Single substitutions in a minibinder against an FkbM family methyltransferase

Target, an FkbM family methyltransferase from Nostocales: MKLTSSFIQSPLAIQVRSNLRKSLFGRKMLQTIASSINKDYEARFNKELLESIKSGDTVWDIGANVGFYTRKFLDIVGTEGHVVAVEPAPSSAKACRKLINQNNYTNLTVVESALSSEVGTAELSVGEDPTSPTNRLSQPSSNTLAISVSTGDVLLENLSYYPNIIKIDVEGFEVEVLKGMETVLSFSKLRAVFIEVHFKLLEENGYTNAIKMIVQILSQHGFSTKWIDFSHIVGFKSVMK

Starting binder, 74 residues: MTKSNRIQLENLLEVLEQMKRDATKKSRKIIEQAQATAEKILDNTDGDLDQMERDLDKLQRLKKKLMKQMDKDS

The predicted pose of the binder on its target:
């Protein structure tokens, strides 16, 4: 820390900033390569997630966004199964509801709410594109939208669609979502919980030990855990493999 | 290196440690190399940006190699 402060103000820092400019081109290429690696990892995640789902299952898609995965889940579970899509952004929830009308799905429930550890309301930080995947729960500011907040346990009580598979992609609220799912996570026919972990957003929300907390919550409910890749963890019941 | 980037590397080290618990012998070797490379980046007290970039490149290659090996193991 002292070295970085002293380094910035020296004549050597002028030469380092020139070298950093060259390095920024290389870092831009590294970021492009890293994005490609993330796509490769998402292919592995997609395969494991979709192969875990059986015809007739109930699947919860928490953070469904515009319903990309919701559509895939509906195709796999078939007419005897059910999908519950949970999405707090009104424009994204509307996109999920269009799956009912445009594809004649009758086994989709769309819940226009965020999930957390408690029921309430919150502000959703909305970019200029209301369907952007960067929309997330935030403290009040300009460019926010008030939304409903519930828990997975309240959702289960209200809907009675007990999940066999859960997918969680909630952009920094993964720990709160799990804390609100005590009854859901104890359901004996819940086979797996797939979580996209947003480490930077979890840190911003005050979770410095998020990995340990996620693993502990899942373990307390009888799940073994494994990392599918560097941003996706699955909790699974090892006896039911 | 920023505080956030340090935390992200520390998170990577924890994920790698958890992967190691279930790893095959071949995957464990790759994990240990990735852990060592990440630790070298965290310990870069001299602020050598060229070395840090080389180690980040190595780390990305090791992460890709690990995923490839884990696909073979499954």
């Amino acid at each position: 820390m002292k070295l970085t402060s002293s380094f910035i103000q020296s004549p050597l820092a002028i030469q380092v900033r020139s070298n950093l400019r060259k390095s920024l081109f290389g870092r831009k290429m590294l970021q492009t390569i890293a994005s490609s690696i993330n796509k490769d990892y998402e292919a592995r995640f997609n395969k494991e997630l979709l192969e875990s789902i059986k015809s007739g299952d109930t699947v919860w898609d928490i953070g469904a966004n515009v319903g990309f995965y919701t559509r895939k889940f509906l195709d796999i579970v078939g007419t005897e199964g059910h999908v519950v899509a949970v999405e707090p952004a009104p424009s994204s929830a509307k996109a999920c509801r269009k799956l009912i009308n445009q594809n004649n799905y009758t086994n989709l429930t769309v819940v226009e709410s965020a999930l957390s550890s408690e029921v309430g309301t919150a502000e959703l930080s909305v970019g200029e594109d209301p369907t952007s995947p960067t929309n997330r729960l935030s403290q009040p500011s300009s460019n926010t939208l008030a939304i409903s907040v519930s828990t997975g346990d309240v959702l289960l009580e209200n809907l009675s669609y007990y999940p066999n598979i859960i997918k969680i992609d909630v952009e920094g609220f993964e720990v709160e979502v799990l804390k609100g799912m005590e009854t859901v996570l104890s359901f004996s026919k819940l086979r797996a919980v797939f979580i996209e972990v947003h480490f930077k957003l979890l840190e911003e929300n005050g979770y410095t030990n998020a990995i340990k907390m996620i693993v502990q919550i899942l373990s307390q409910h009888g799940f073994s855990t494994k990392w599918i890749d560097f941003s996706h963890i699955v909790g699974f019941k090892s006896v039911m493999k | 290196m920023t505080k956030s980037n340090r935390i992200q590397l520390e998170n990577l080290l924890e994920v790698l440690e958890q992967m190691k618990r279930d790893a095959t012998k071949k995957s464990r070797k790759i994990i240990e190399q990735a852990q060592a490379t990440a630790e070298k980046i965290l310990d870069n007290t001299d602020g050598d940006l060229d070395q840090m970039e080389r180690d980040l490149d190595k780390l990305q290659r090791l992460k890709k190699k690990l995923m490839k090996q884990m696909d073979k193991d499954s």

The target site combines the nonpolar side chains of Phe199, Ile211 and Val215, on helices, with Trp227 on a strand and Phe230 in the adjoining loop. It also includes Tyr41, the charged residues Arg44, Lys200, Glu203 and Asp229, and a helical stretch from Arg21 to Ile33. The binder meets the target with helices 1 and 3.

All structures and effects here come from prediction, with each outcome decided by a computed assessment of the interface and none by experiment. Each round makes one substitution in the reference, the best design up to that point, and is compared with it.

Round 1. I7T alters helix 1 of the starting binder, where Ile7 rests against target Glu203. The predicted effect is negative, and the reference is unchanged. Thr7 still touches Glu203, while binder Leu49 and Asp50 gain contacts with target Arg21, and binder Glu53 with target Lys28. These additions do not compensate, perhaps because the smaller, more polar threonine covers less of the glutamate's aliphatic stem.

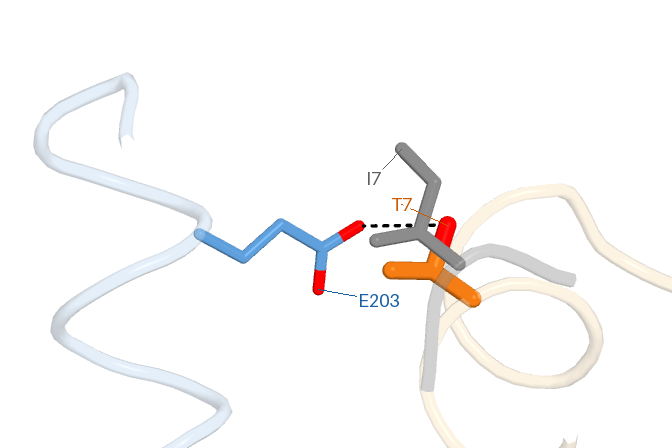
I7T beside target Glu203, with the old side chain in gray, the new one in orange and the target residue in blue. Throughout, dashed lines are the polar contacts of just the one model drawn; the text follows the consensus of the predictions, so the two can differ.

Round 2. Binder Met19, on helix 1, lies across target Trp227, Asp229 and Phe230. With M19Q, computed binding goes down sharply, so methionine stays. The variant cannot be placed on the target with confidence. Glutamine is similar in length, which suggests that the difficulty is burying a polar amide beside aromatic rings.

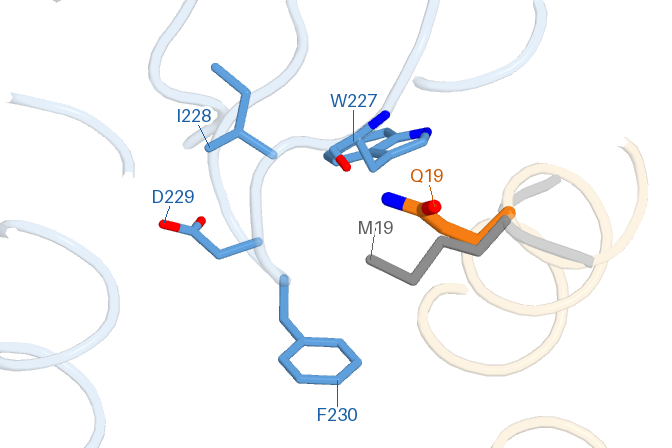
M19Q laid onto the reference pose, with target Trp227, Ile228, Asp229 and Phe230.

Round 3. L16K introduces a charge on helix 1, replacing a leucine that contacts target Phe230. The predicted effect is strongly negative, and the substitution is discarded. No reliable binding geometry emerges. A likely cause is that lysine must shed water to occupy a position where leucine offers the ring a purely hydrocarbon surface.

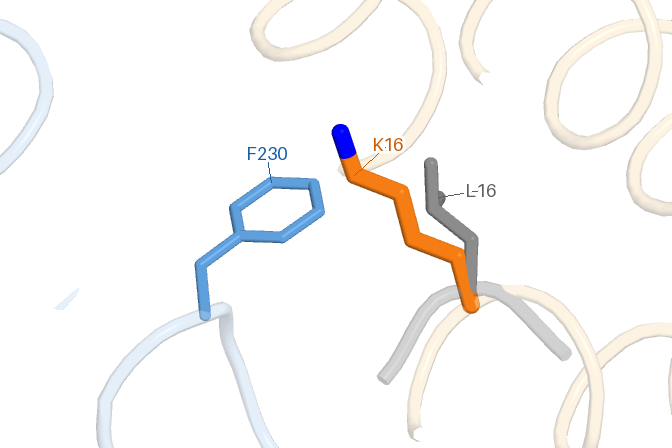
L16K superimposed on the reference pose, next to target Phe230.

Round 4. On helix 3, D71T replaces an aspartate that forms a salt bridge with target Arg44. Computed binding goes down by a wide margin, and Asp71 is retained. The variant's position on the target is uncertain, but a neutral threonine cannot reproduce the charge pair, which may hold this end of the helix in place.

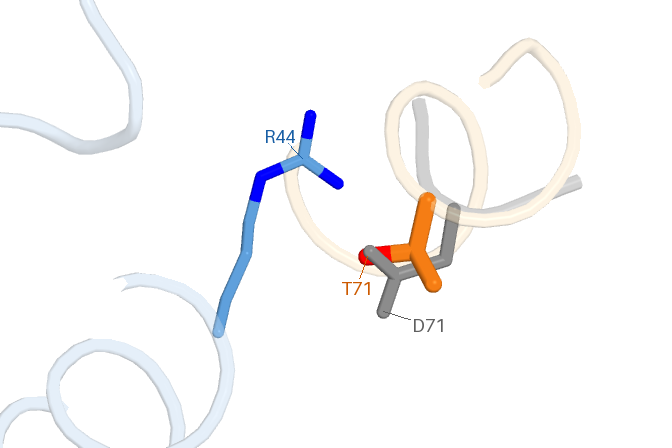
D71T laid onto the reference pose, with target Arg44.

Round 5. K63R exchanges one basic residue for another on helix 3, where Lys63 touches target Phe230 and makes a backbone-mediated hydrogen bond with target Tyr41. The predicted effect is positive, and the variant becomes the reference. Arg63 keeps the Phe230 contact, trades the Tyr41 bond for hydrogen bonds to the backbone of target Thr32 and Ile33, and also leans on Ile33. Its broad guanidinium group probably suits these backbone carbonyls. Binder Leu49 and Asp50 also engage target Arg21, although they did so in round 1 without a net gain.

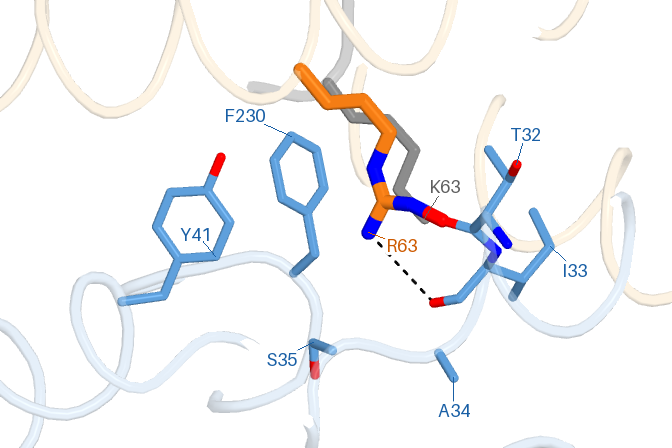
K63R with target Thr32, Ile33, Ala34, Ser35, Tyr41 and Phe230.

Round 6. I7T is now made in the K63R reference, in which Ile7 contacts target Thr208 as well as Glu203. Computed binding goes down steeply, and isoleucine is kept. This time the complex is too uncertain for contacts to be assigned. The losses in both backgrounds suggest that the position benefits from the larger nonpolar surface of isoleucine.

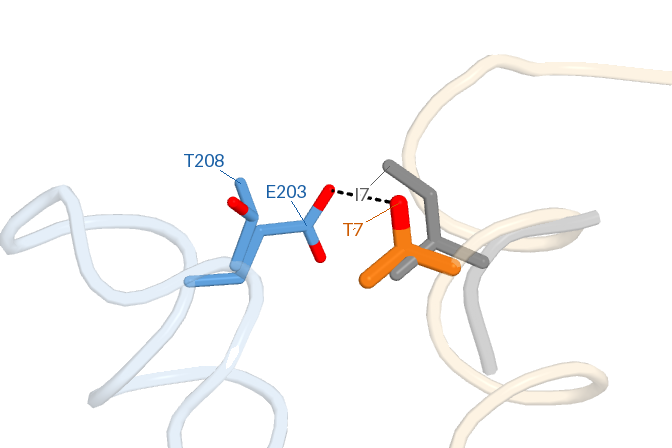
I7T with target Glu203 and Thr208.

Round 7. V15I adds a methylene group to a helix 1 residue that sits against target Trp227 and Phe230. The predicted effect is large and negative, so Val15 remains. The variant has no dependable placement. Both side chains are hydrophobic and beta-branched, making size the likely issue: valine may already fill the space beside the rings.

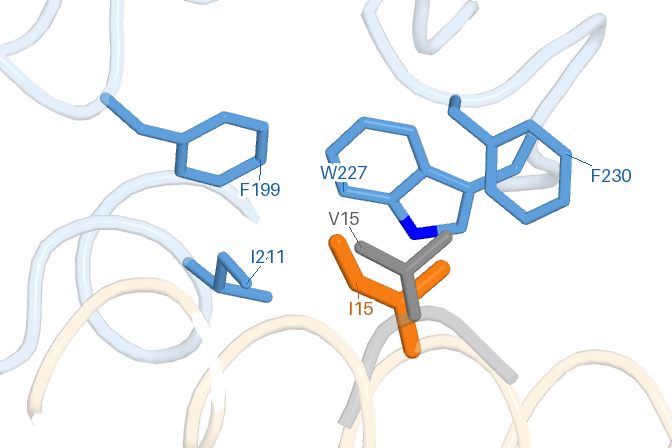
V15I overlaid on the reference pose, among target Phe199, Ile211, Trp227 and Phe230.

Round 8. M19Q is made with Arg63 present, and binder Met19 here still meets target Trp227, Asp229 and Phe230. Computed binding again goes far down, leaving the reference as it is. As in round 2, no trustworthy complex is obtained. The repetition supports the inference that this patch prefers a flexible, nonpolar thioether to an amide.

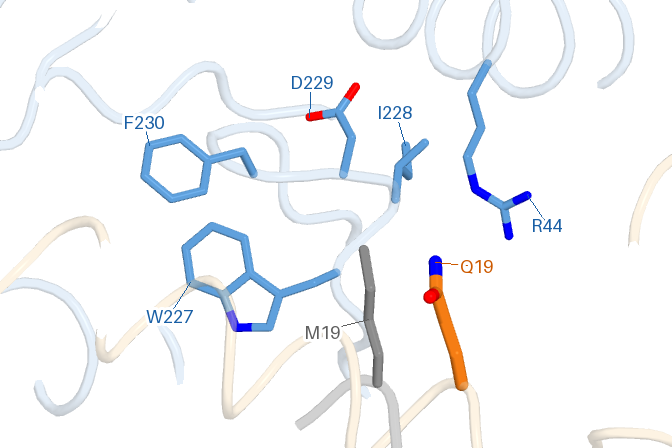
M19Q with target Arg44, Trp227, Ile228, Asp229 and Phe230.

Round 9. Binder Leu66 touches target Phe230 from helix 3, and L66I replaces it with its isomer. A strongly negative predicted effect follows, and leucine is retained. The new contacts cannot be read with confidence. Moving the branch closer to the backbone may spoil the fit against the ring or make the helix less stable, even though hydrophobicity hardly changes.

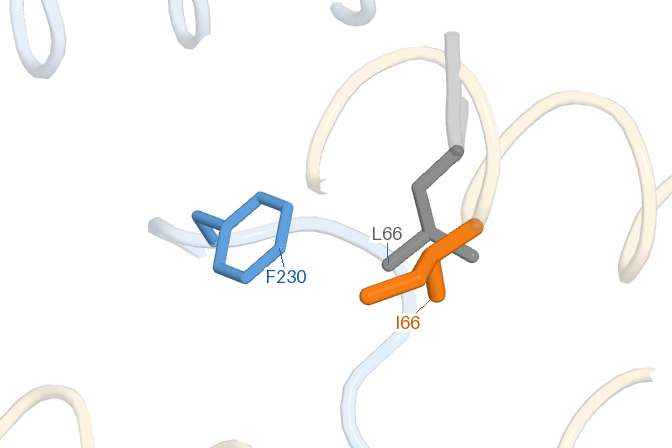
L66I beside target Phe230.

Round 10. Q60K puts a lysine on helix 3 in place of a glutamine that lies against target Thr32. Computed binding goes down heavily, and the substitution is not adopted. How the variant would sit is unresolved. Repulsion from nearby target Lys28 is one possibility, but the original contact does not explain a loss of this size.

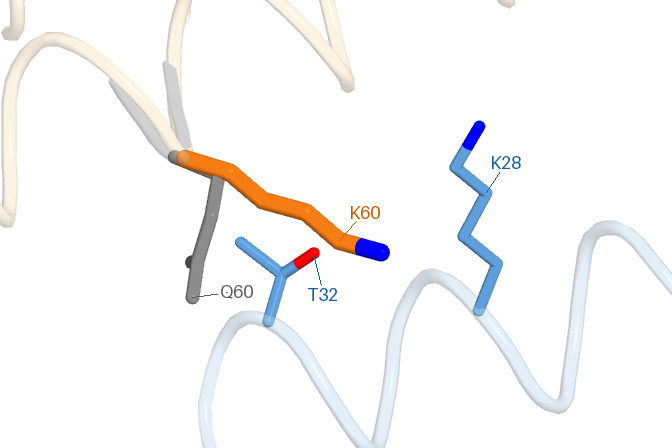
Q60K laid onto the reference pose, with target Lys28 and Thr32.

Round 11. Q18M removes an amide from helix 1, where Gln18 both touches target Trp227 and hydrogen-bonds to it. Computed binding goes up, and the reference now carries Q18M/K63R. Met18 gives up the hydrogen bond but stays against Trp227 and reaches target Val215. The wider nonpolar contact probably outweighs a polar interaction for which water can compete.

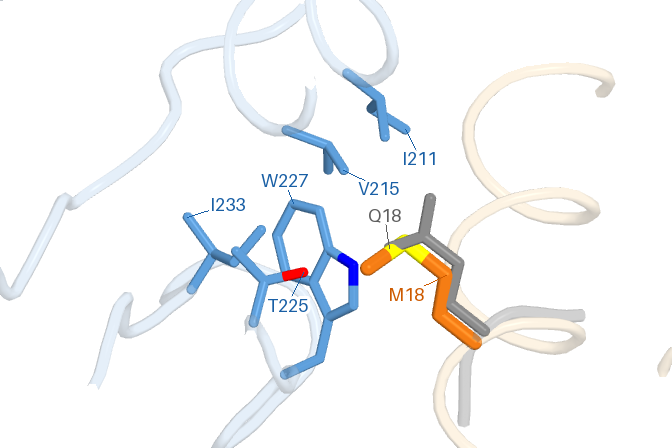
Q18M with target Ile211, Val215, Thr225, Trp227 and Ile233.

Round 12. N11S shortens a helix 1 side chain that contacts target Phe199. The predicted effect is negative and large, so Asn11 is kept. Ser11 still touches Phe199, and binder Leu66 regains a contact with target Phe230 that the current reference lacks. However, binder Ser4 loses its hydrogen bond to target Lys200, and binder Gln8 loses its contact with Phe199 and its hydrogen bond to target Glu203. Asparagine may therefore help to seat the first turns of the helix.

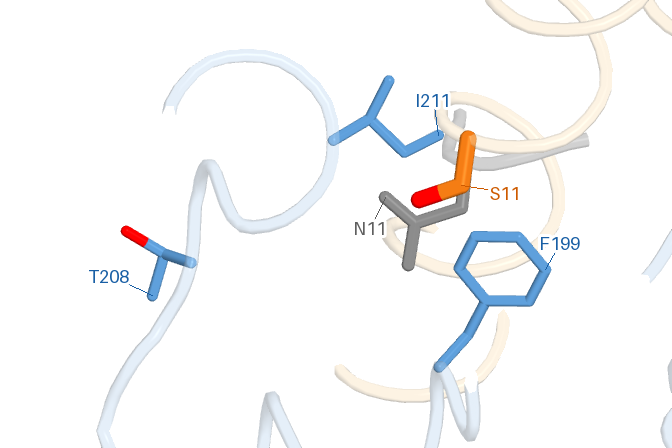
N11S with target Phe199, Thr208 and Ile211.

Round 13. E39Q neutralizes a helix 2 glutamate that has no consistent contact with the target. The predicted effect is neutral, and the reference keeps Glu39. Gln39 likewise finds no lasting partner on the target, so the charge here presumably matters little to the interface.

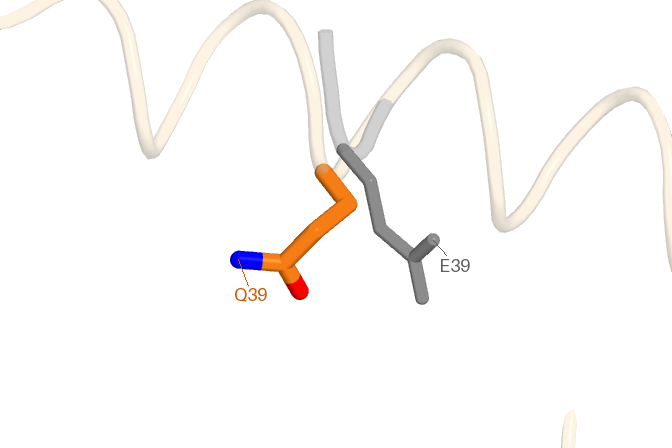
E39Q, with no target residue near enough to be drawn.

Round 14. I41V trims binder Ile41, a helix 2 residue that only grazes target Met29. Computed binding is essentially unchanged, and the substitution is not carried forward. Val41 is just as marginal a neighbor of Met29, while binder Glu53 shifts a contact from target Phe25 to Lys28. The deleted methyl group probably contributes little to the interface.

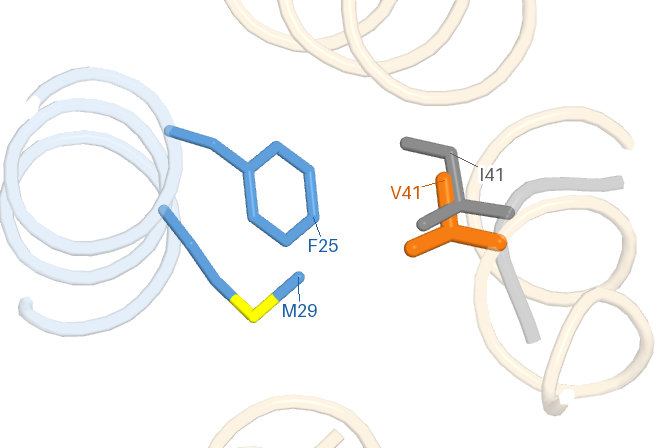
I41V with target Phe25 and Met29.

Round 15. N11T places a beta-branched residue where binder Asn11 meets target Phe199. Computed binding goes down markedly, and asparagine stays. Thr11 touches Phe199 and also target Ile211, but binder Gln8 again parts from Phe199. Serine and threonine share this loss, suggesting that neither short hydroxyl side chain supports the local arrangement as the amide does.

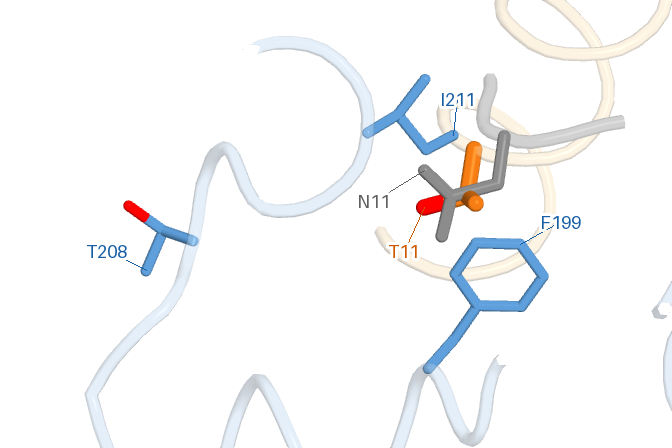
N11T with target Phe199, Thr208 and Ile211.

Round 16. E53M replaces a helix 3 glutamate that forms a salt bridge with target Arg21 and rests on target Phe25. The predicted effect is negligible, and the reference stands. Met53 loses the salt bridge and lies along target Leu24, Phe25 and Lys28. The added nonpolar contact may roughly repay the lost charge pair.

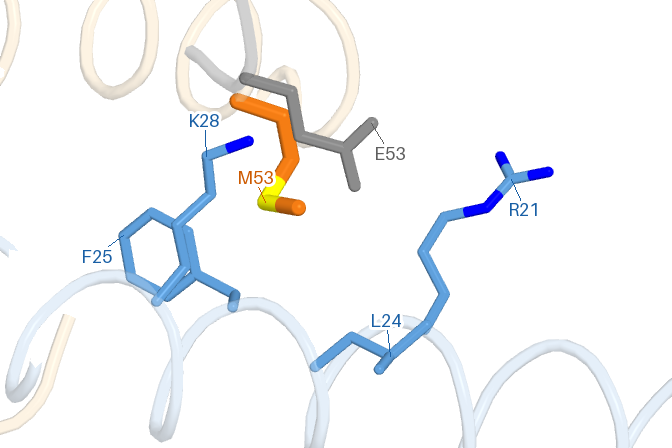
E53M with target Arg21, Leu24, Phe25 and Lys28.

The best design overall is Q18M/K63R, whose computed binding is far above that of the starting binder and whose interface is predicted with confidence.

Final sequence: MTKSNRIQLENLLEVLEMMKRDATKKSRKIIEQAQATAEKILDNTDGDLDQMERDLDKLQRLRKKLMKQMDKDS

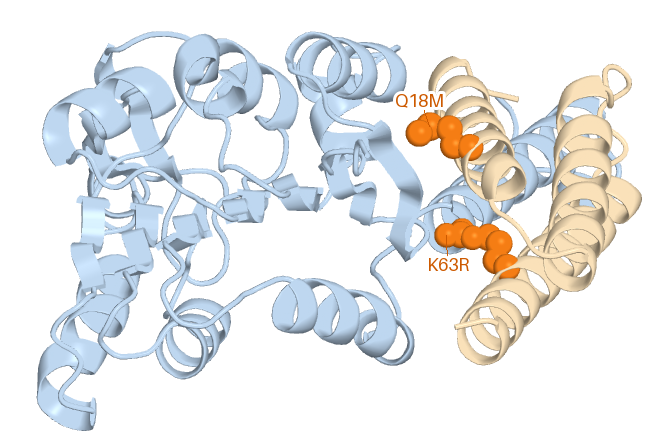
The final complex, with the target in pale blue, the binder in pale orange and the substituted side chains Met18 and Arg63 as orange spheres.

The predictions favor a closely fitted nonpolar surface over target Trp227 and Phe230, supplied by binder Leu12, Val15, Leu16 and Met19 on helix 1 and Met67 on helix 3. Methionine at binder position 18 extends this surface to target Val215, and arginine at position 63 combines contact with Phe230 and hydrogen bonding to the target backbone at Thr32. Leucine is preferred to isoleucine at binder position 66, although its contact with Phe230 comes and goes.

Around this core, the favored binder has a nonpolar Ile7 against target Glu203 and Thr208, an amide in Asn11 beside target Phe199, a neutral Gln60 at target Thr32 and an acidic Asp71 paired with target Arg44. Binder positions 39, 41 and 53 tolerate the substitutions tried, without gain. The predictions argue against a charge at binder position 16, an amide at 19, short hydroxyl side chains at 7, 11 or 71, and lysine at 60. They also caution against assuming that similar hydrophobic residues are interchangeable near the target's aromatic rings, where an extra carbon at binder position 15 or a shifted branch at 66 carries a large computed cost.